# Nanobody substitutions against a DDE family transposase

The target is a DDE family transposase from Streptomycetaceae, possibly a single domain of it. The site consists mostly of strand residues, with some from loops and a helical stretch near the C-terminus.

Target sequence: MFAVELSFTVDRVGVPPSTETVEASVLRNGCGGRTRLEHLRVRRIAQAMFVVAFLAARTAGDASDFARRIGWQVSAELRHLQYIGQRVWTGDDF

Starting nanobody (VHH): QVQLQESGGGLVQAGGSLRLSCAASERGVVILSMGWFRQGPGKEREFAAAIDWFWETTYYADSVKGRFTISRDNDKNTVYLQMNSLKPDDTAVYYCAADTRIRRRGLPSESVYDYWGQGTQVTVSS

All structures and binding outcomes here are computed, and none comes from an assay. Numbering is sequential along each chain and follows no antibody scheme. Each mutant is made from and compared with the incumbent, the best design so far, and its substitutions carry forward only if it takes that place.

## The CDR3 and CDR2 loops

Q: Binder Arg103 grazes target Trp89, and binder Arg105 grazes target Asp93. What comes of lysine in place of Arg103 with leucine in place of Arg105?

A: Predicted affinity falls, and the mutant has no reliable pose. Such faint contacts do not explain the loss, and either substitution could be responsible.

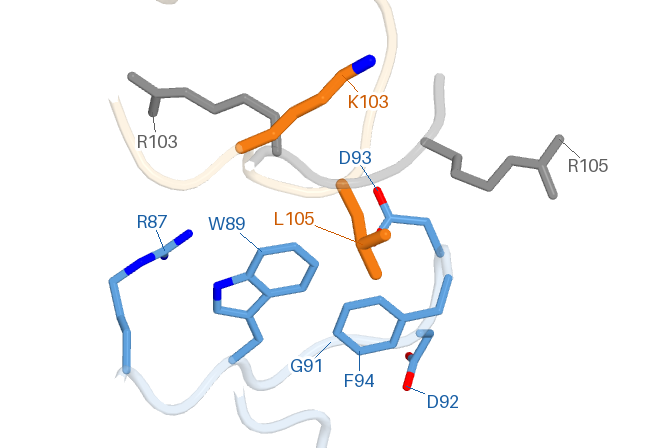
Lysine in place of Arg103 and leucine in place of Arg105, overlaid on the incumbent's pose, with old side chains gray, new ones orange, and target residues including Trp89 and Asp93 blue. Here and below, any dashes link polar atoms that lie close in one sampled model; the text follows the consensus of the predictions, so the two can differ.

Q: Binder Glu56 forms salt bridges with target Arg41 and Arg43 and rests against the latter. How does tyrosine in place of Glu56 fare?

A: It is expected to reduce affinity greatly, and no dependable complex emerges. A bulky, neutral ring probably cannot replace a carboxylate that balances the target's positive charges.

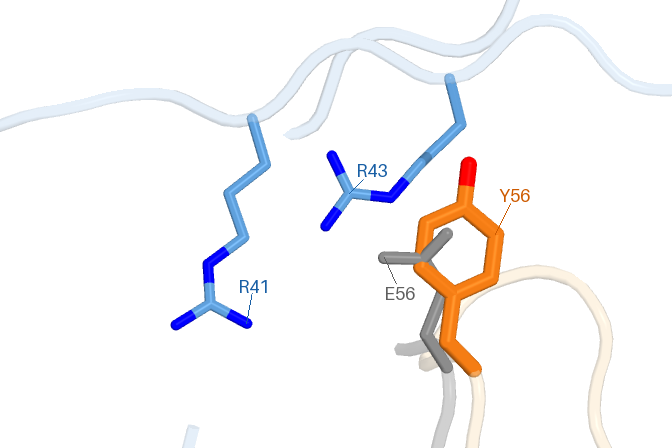
Tyrosine in place of Glu56, beside target Arg41 and Arg43.

Q: Binder Trp53 lies against target Ile45. What does phenylalanine in place of Trp53 do?

A: Predicted affinity rises, and this mutant becomes the incumbent. Phe53 only brushes target Ile45, but binder Trp55 gains contact with target Phe54. The smaller ring may let CDR2 settle more comfortably.

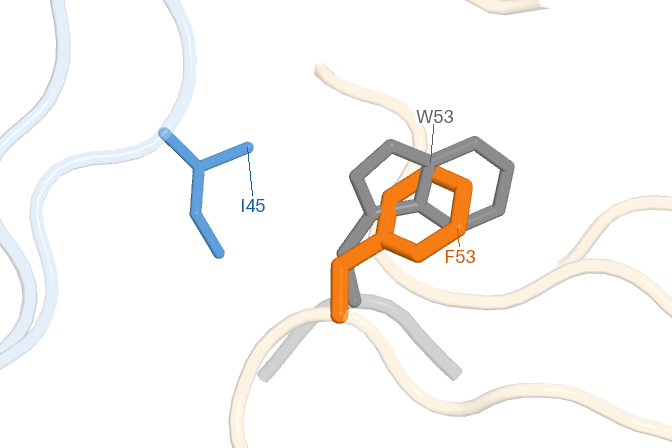
Phenylalanine in place of Trp53, with target Ile45.

Q: Binder Arg104 touches target Asp93 and Phe94 and hydrogen-bonds to the latter's backbone. What about tyrosine in place of Arg104?

A: The mutant outperforms the incumbent in silico and replaces it. Tyr104 nestles against target Phe54, Trp89 and Phe94, while its backbone hydrogen-bonds to that of target Asp93. This aromatic cluster likely suits a ring better than a flexible, charged chain.

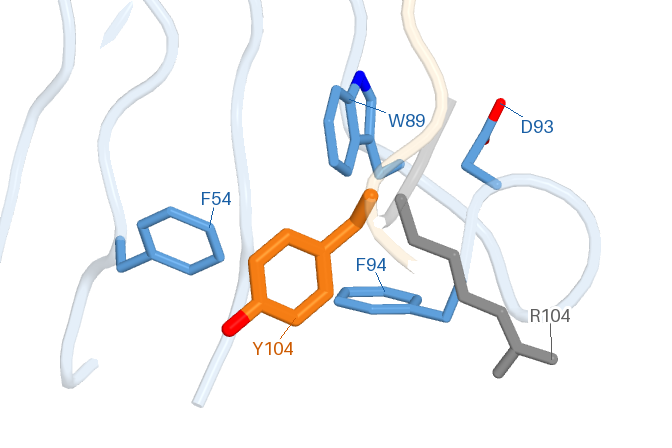
Tyrosine in place of Arg104, with target Phe54, Trp89, Asp93 and Phe94.

## The strand face and the aromatic cluster

Q: The binder's own Phe54, in CDR2, lies across target Arg41, Arg43, Ile45, Phe50 and Val52 on the strand face, while binder Tyr104 meets the aromatic cluster. What follows from asparagine in place of Phe54 with arginine in place of Tyr104?

A: Predicted affinity falls steeply, leaving the pose uncertain. Arginine undoes the previous gain, and asparagine probably adds to the cost by covering less nonpolar surface.

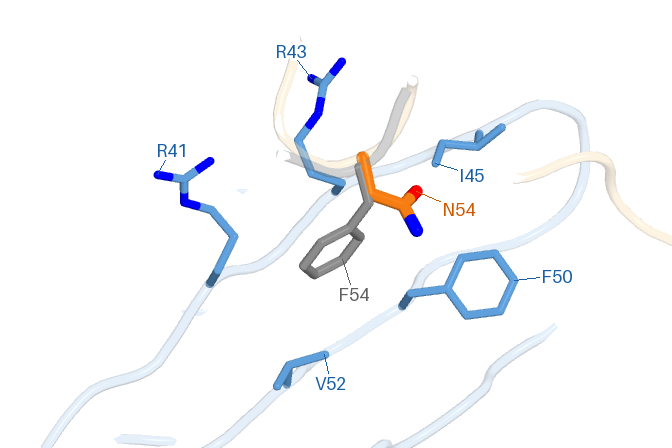
Asparagine in place of binder Phe54, overlaid on the incumbent's pose near target Ile45, Phe50 and Val52.

Q: Binder Phe54 covers the strand face, and binder Arg101 forms a salt bridge with target Asp93 near the like charge of target Arg87. How does valine in place of Phe54 with asparagine in place of Arg101 compare?

A: It underperforms badly in silico, and the pose shifts. Val54 touches target Ile45 and Phe50 and makes a backbone hydrogen bond to target Arg43, while Asn101 finds no steady partner. Binder Val30 and Leu32 leave target Ile45, with Val30 moving to target Ala46, and binder Trp55 picks up target Glu5 and Arg43. These new contacts apparently cannot repay the lost ones, though neither substitution can be blamed alone.

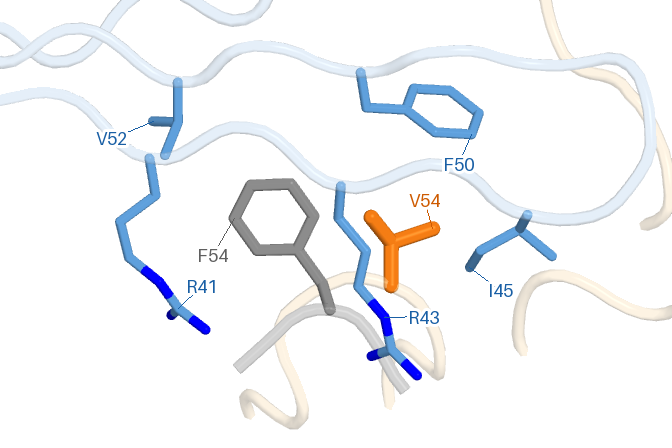
Valine in place of binder Phe54, with target Arg43, Ile45 and Phe50.

Q: Binder Tyr104 contacts the aromatic cluster and the backbone of target Asp93. What happens with serine in place of Tyr104?

A: Predicted affinity falls. Ser104 keeps the backbone hydrogen bond and touches target Phe94, and binder Arg103 gains a hydrogen bond to the backbone of target Asp92. Contact with target Phe54 and Trp89 disappears, however, suggesting that the ring itself matters.

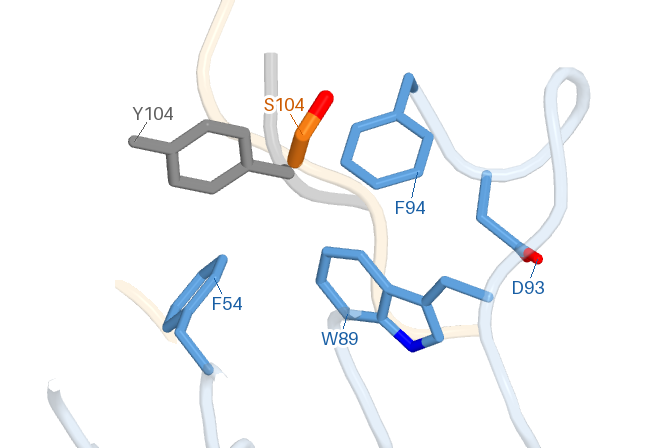
Serine in place of Tyr104, with target Phe54, Trp89, Asp93 and Phe94.

Q: Binder Trp55 touches target Arg41, Val52, Phe54 and Trp89, and binder Arg101 pairs with target Asp93 near target Arg87. What results from tyrosine in place of Trp55 with aspartate in place of Arg101?

A: The pair is expected to reduce affinity sharply and yields no trustworthy pose. A smaller ring, repulsion from target Asp93, or both could be the cause.

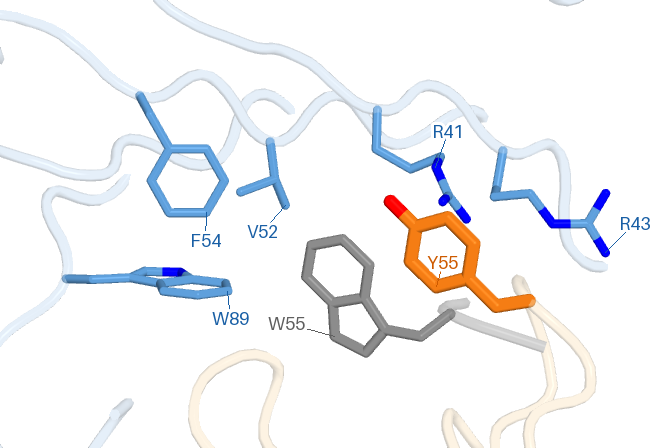
Tyrosine in place of Trp55, overlaid on the incumbent's pose near target Arg41, Val52, Phe54 and Trp89.

Q: Binder Phe53 rests on target Ile45, and binder Arg103 skims target Trp89, Asp92 and Asp93. What about asparagine in place of Phe53 with leucine in place of Arg103?

A: Predicted affinity falls a long way, and the binder cannot be placed with confidence. Losing a CDR2 ring or a positive charge near the target's aspartates may hurt, but the effects cannot be separated.

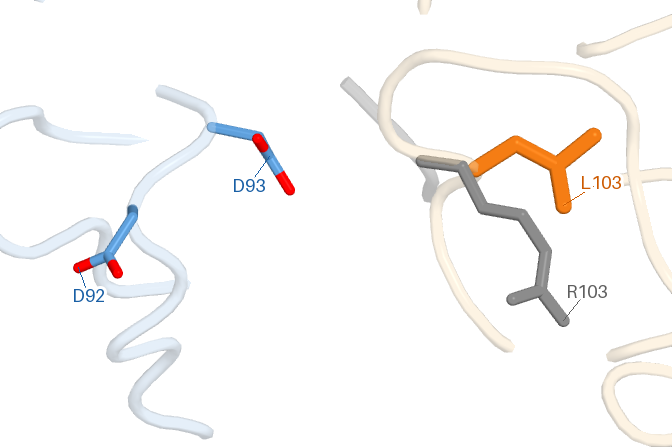
Leucine in place of Arg103, with target Asp92 and Asp93.

Q: Binder Phe54 touches target Arg41 and Arg43 as well as Ile45, Phe50 and Val52. How does aspartate in place of Phe54 fare?

A: The mutant underperforms by a wide margin in silico, with no settled pose. Despite the nearby arginines, this spot seems to call for nonpolar bulk, and burying a carboxylate is costly.

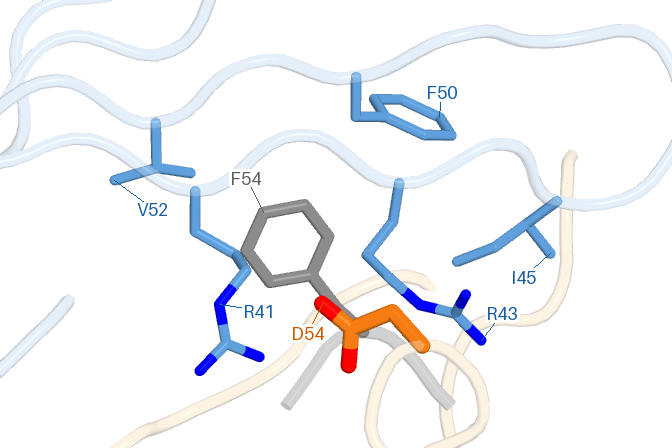
Aspartate in place of binder Phe54, overlaid on the incumbent's pose near target Arg41, Arg43 and Phe50.

Q: Binder Val30 touches target Ile45 and Phe50, sharing them with binder Phe54. What comes of methionine in place of Val30 with glutamate in place of Phe54?

A: Predicted affinity falls heavily, and the pose is unresolved. Glutamate plausibly shares aspartate's problem, although methionine may contribute.

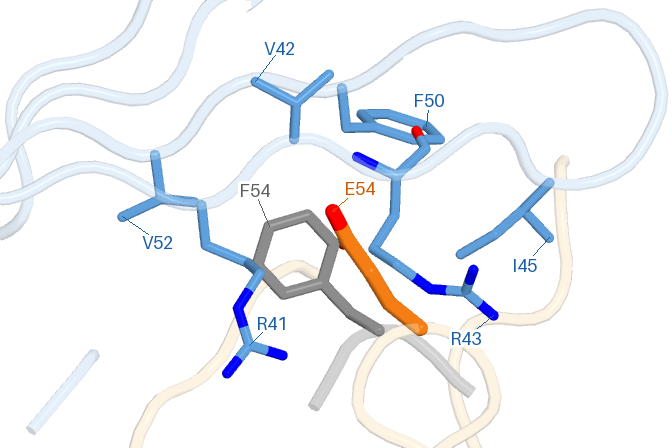
Glutamate in place of binder Phe54, overlaid on the incumbent's pose near target Arg41, Arg43, Ile45 and Phe50.

Q: Binder Arg101 sits near target Arg87 and forms a salt bridge with target Asp93. What does glycine in place of Arg101 do?

A: It is expected to reduce affinity greatly, and no reliable complex appears. Any relief from charge repulsion seems outweighed, perhaps because glycine loosens CDR3 as well as removing the side chain's contacts.

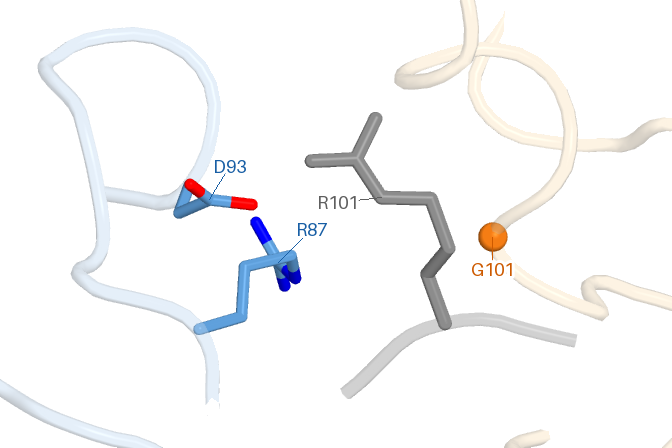
Glycine in place of Arg101, overlaid on the incumbent's pose near target Arg87 and Asp93.

Q: Binder Phe54 spans the strand face, including target Ile45, Phe50 and Val52. What is the effect of alanine in place of Phe54?

A: Predicted affinity falls steeply, with no credible pose. Nonpolar character alone appears insufficient, since a methyl group cannot cover the same surface as a ring.

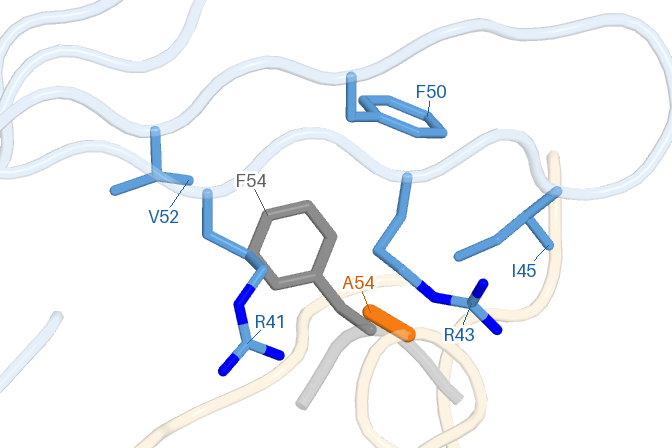
Alanine in place of binder Phe54, overlaid on the incumbent's pose near target Ile45, Phe50 and Val52.

Q: Binder Phe54 occupies the strand face and binder Tyr104 the aromatic cluster. How does tyrosine in place of Phe54 with asparagine in place of Tyr104 compare?

A: It underperforms severely in silico, and its placement is uncertain. Asparagine probably gives up aromatic packing, as serine does, so the result cannot show whether a hydroxyl at binder position 54 is tolerated.

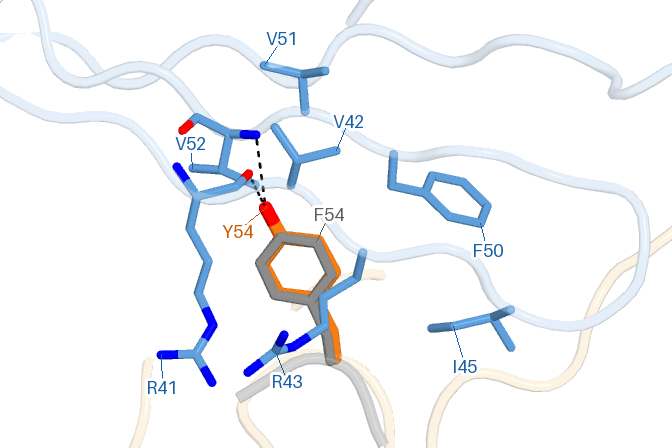
Tyrosine in place of binder Phe54, with target Arg41, Arg43, Ile45, Phe50 and Val52.

Q: Binder Phe53 touches target Ile45, while binder Tyr104 meets the aromatic cluster and the backbone of target Asp93. What follows from tyrosine in place of Phe53 with phenylalanine in place of Tyr104?

A: The pair is expected to enhance affinity, and both substitutions carry forward. Tyr53 stays on target Ile45. Phe104 keeps the cluster and adds target Ala3 and Val52, but gives up the backbone hydrogen bond. Binder Arg101 also loses its salt bridge, and binder Ile102 leaves target Trp89. A ring without a hydroxyl may sit more snugly in the cluster, though neither substitution earns the credit alone.

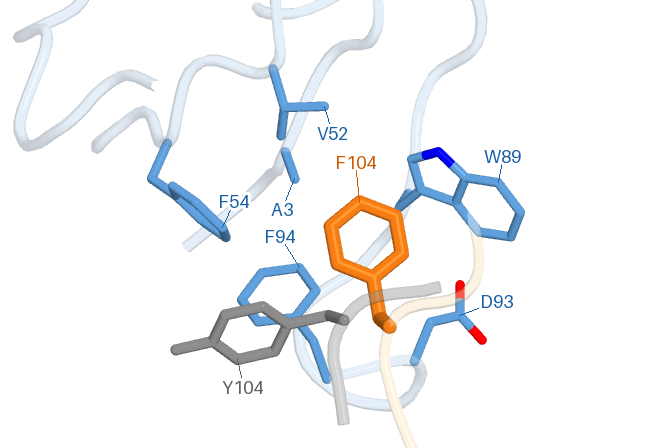
Phenylalanine in place of Tyr104, with target Ala3, Val52, Phe54, Trp89 and Phe94.

Q: Binder Phe104 contacts target Ala3, Val52, Phe54, Trp89 and Phe94. What happens with arginine in place of Phe104?

A: Predicted affinity falls sharply. Arg104 retains only target Trp89 and Phe94. The salt bridge from binder Arg101 returns, and binder Trp55 and Ile102 regain target Trp89, although Trp55 loses target Val52. Filling the nonpolar pocket seems worth more than the recovered contacts.

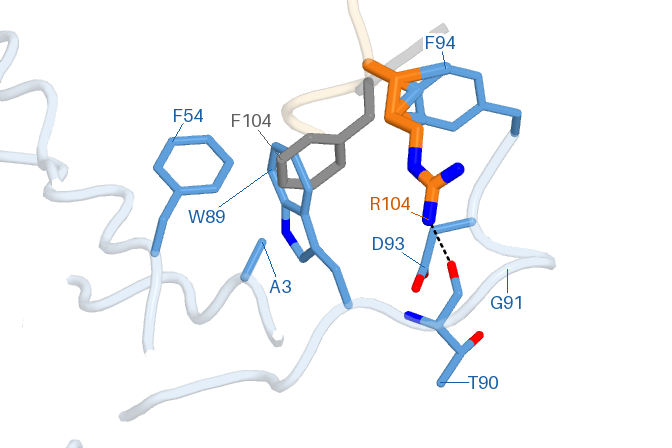
Arginine in place of Phe104, with target Ala3, Phe54, Trp89 and Phe94.

## Around target Ile45 and Phe50

Q: Binder Phe54 covers the strand face, including target Ile45, and makes a backbone hydrogen bond to target Arg43. How does methionine in place of Phe54 fare?

A: The mutant underperforms in silico. Met54 keeps target Arg41, Arg43, Phe50 and Val52 but misses Ile45, and the backbone hydrogen bond moves to target Arg41. A long nonpolar chain probably imitates the ring in part, which would explain a milder loss than with alanine or aspartate.

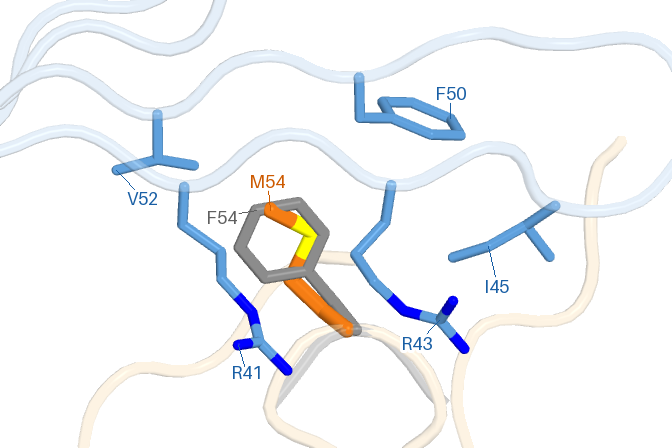
Methionine in place of binder Phe54, with target Arg41, Arg43, Ile45, Phe50 and Val52.

Q: Binder Leu32, in CDR1, leans on target Ile45 and Phe50. What does isoleucine in place of Leu32 do?

A: Predicted affinity rises, making this mutant the incumbent. Ile32 touches only target Phe50, and binder Trp55 loses target Val52 and Phe54. The contacts do not explain the gain.

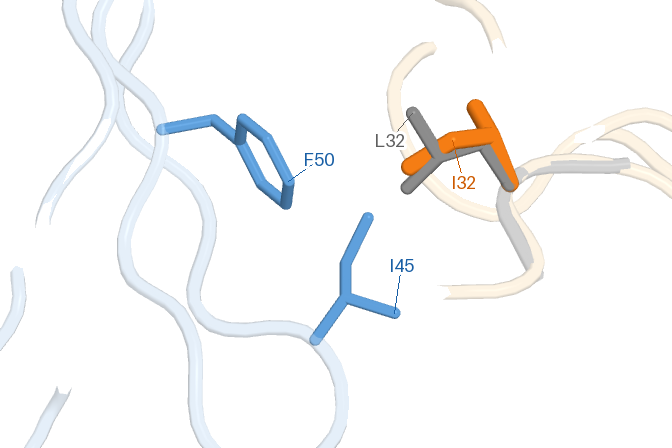
Isoleucine in place of Leu32, with target Ile45 and Phe50.

Q: Binder Val30, also in CDR1, sits against target Ile45 and Phe50. What results from methionine in place of Val30 on its own?

A: It is expected to reduce affinity. Met30 lies against target Gln47 and Ala48 instead, and binder Phe54 loses target Ile45. The longer chain may not fit where valine does, disturbing the neighboring packing.

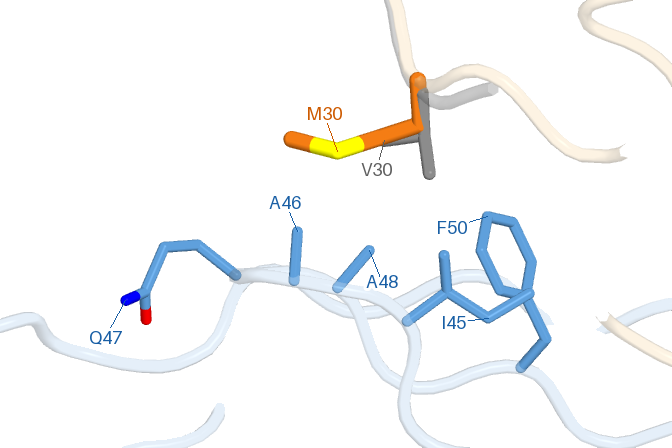
Methionine in place of Val30, with target Ile45, Gln47, Ala48 and Phe50.

## The whole interface

The best design overall carries isoleucine in place of Leu32, tyrosine in place of Trp53 and phenylalanine in place of Arg104. It far outperforms the starting nanobody in silico, and its interface is modelled with confidence.

Final sequence: QVQLQESGGGLVQAGGSLRLSCAASERGVVIISMGWFRQGPGKEREFAAAIDYFWETTYYADSVKGRFTISRDNDKNTVYLQMNSLKPDDTAVYYCAADTRIRFRGLPSESVYDYWGQGTQVTVSS

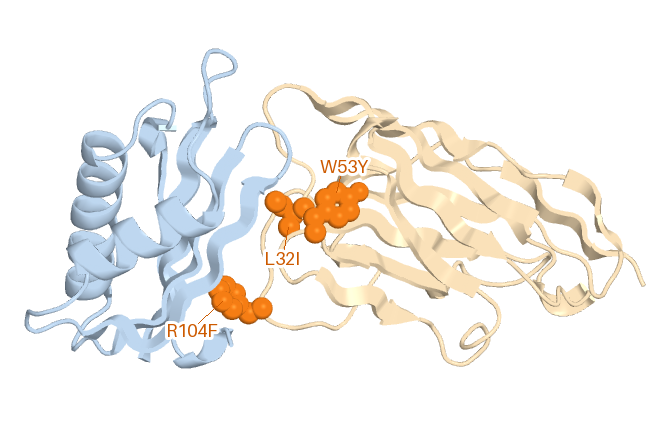
The final complex, with the target pale blue, the binder pale orange, and side chains that differ from the start as orange spheres.

The predictions favor a binder anchored by phenylalanines at positions 54 and 104. The first lies across target Arg41, Arg43, Ile45, Phe50 and Val52, and the second fills the pocket formed by target Ala3, Val52, Phe54, Trp89 and Phe94.

Around these anchors, they favor the negative charge of binder Glu56 beside target Arg43, and arginine at binder position 101 despite nearby target Arg87. Compact, branched Val30 and Ile32 in the binder suit the surface around target Phe50, and a ring smaller than tryptophan suits binder position 53. Binder Trp55 and Ile102 add packing, though neither is tested alone.

The predictions argue against small or charged side chains at binder position 54, where even methionine falls short. Also best avoided in the binder are serine or arginine at 104, tyrosine at 56, glycine at 101 and methionine at 30.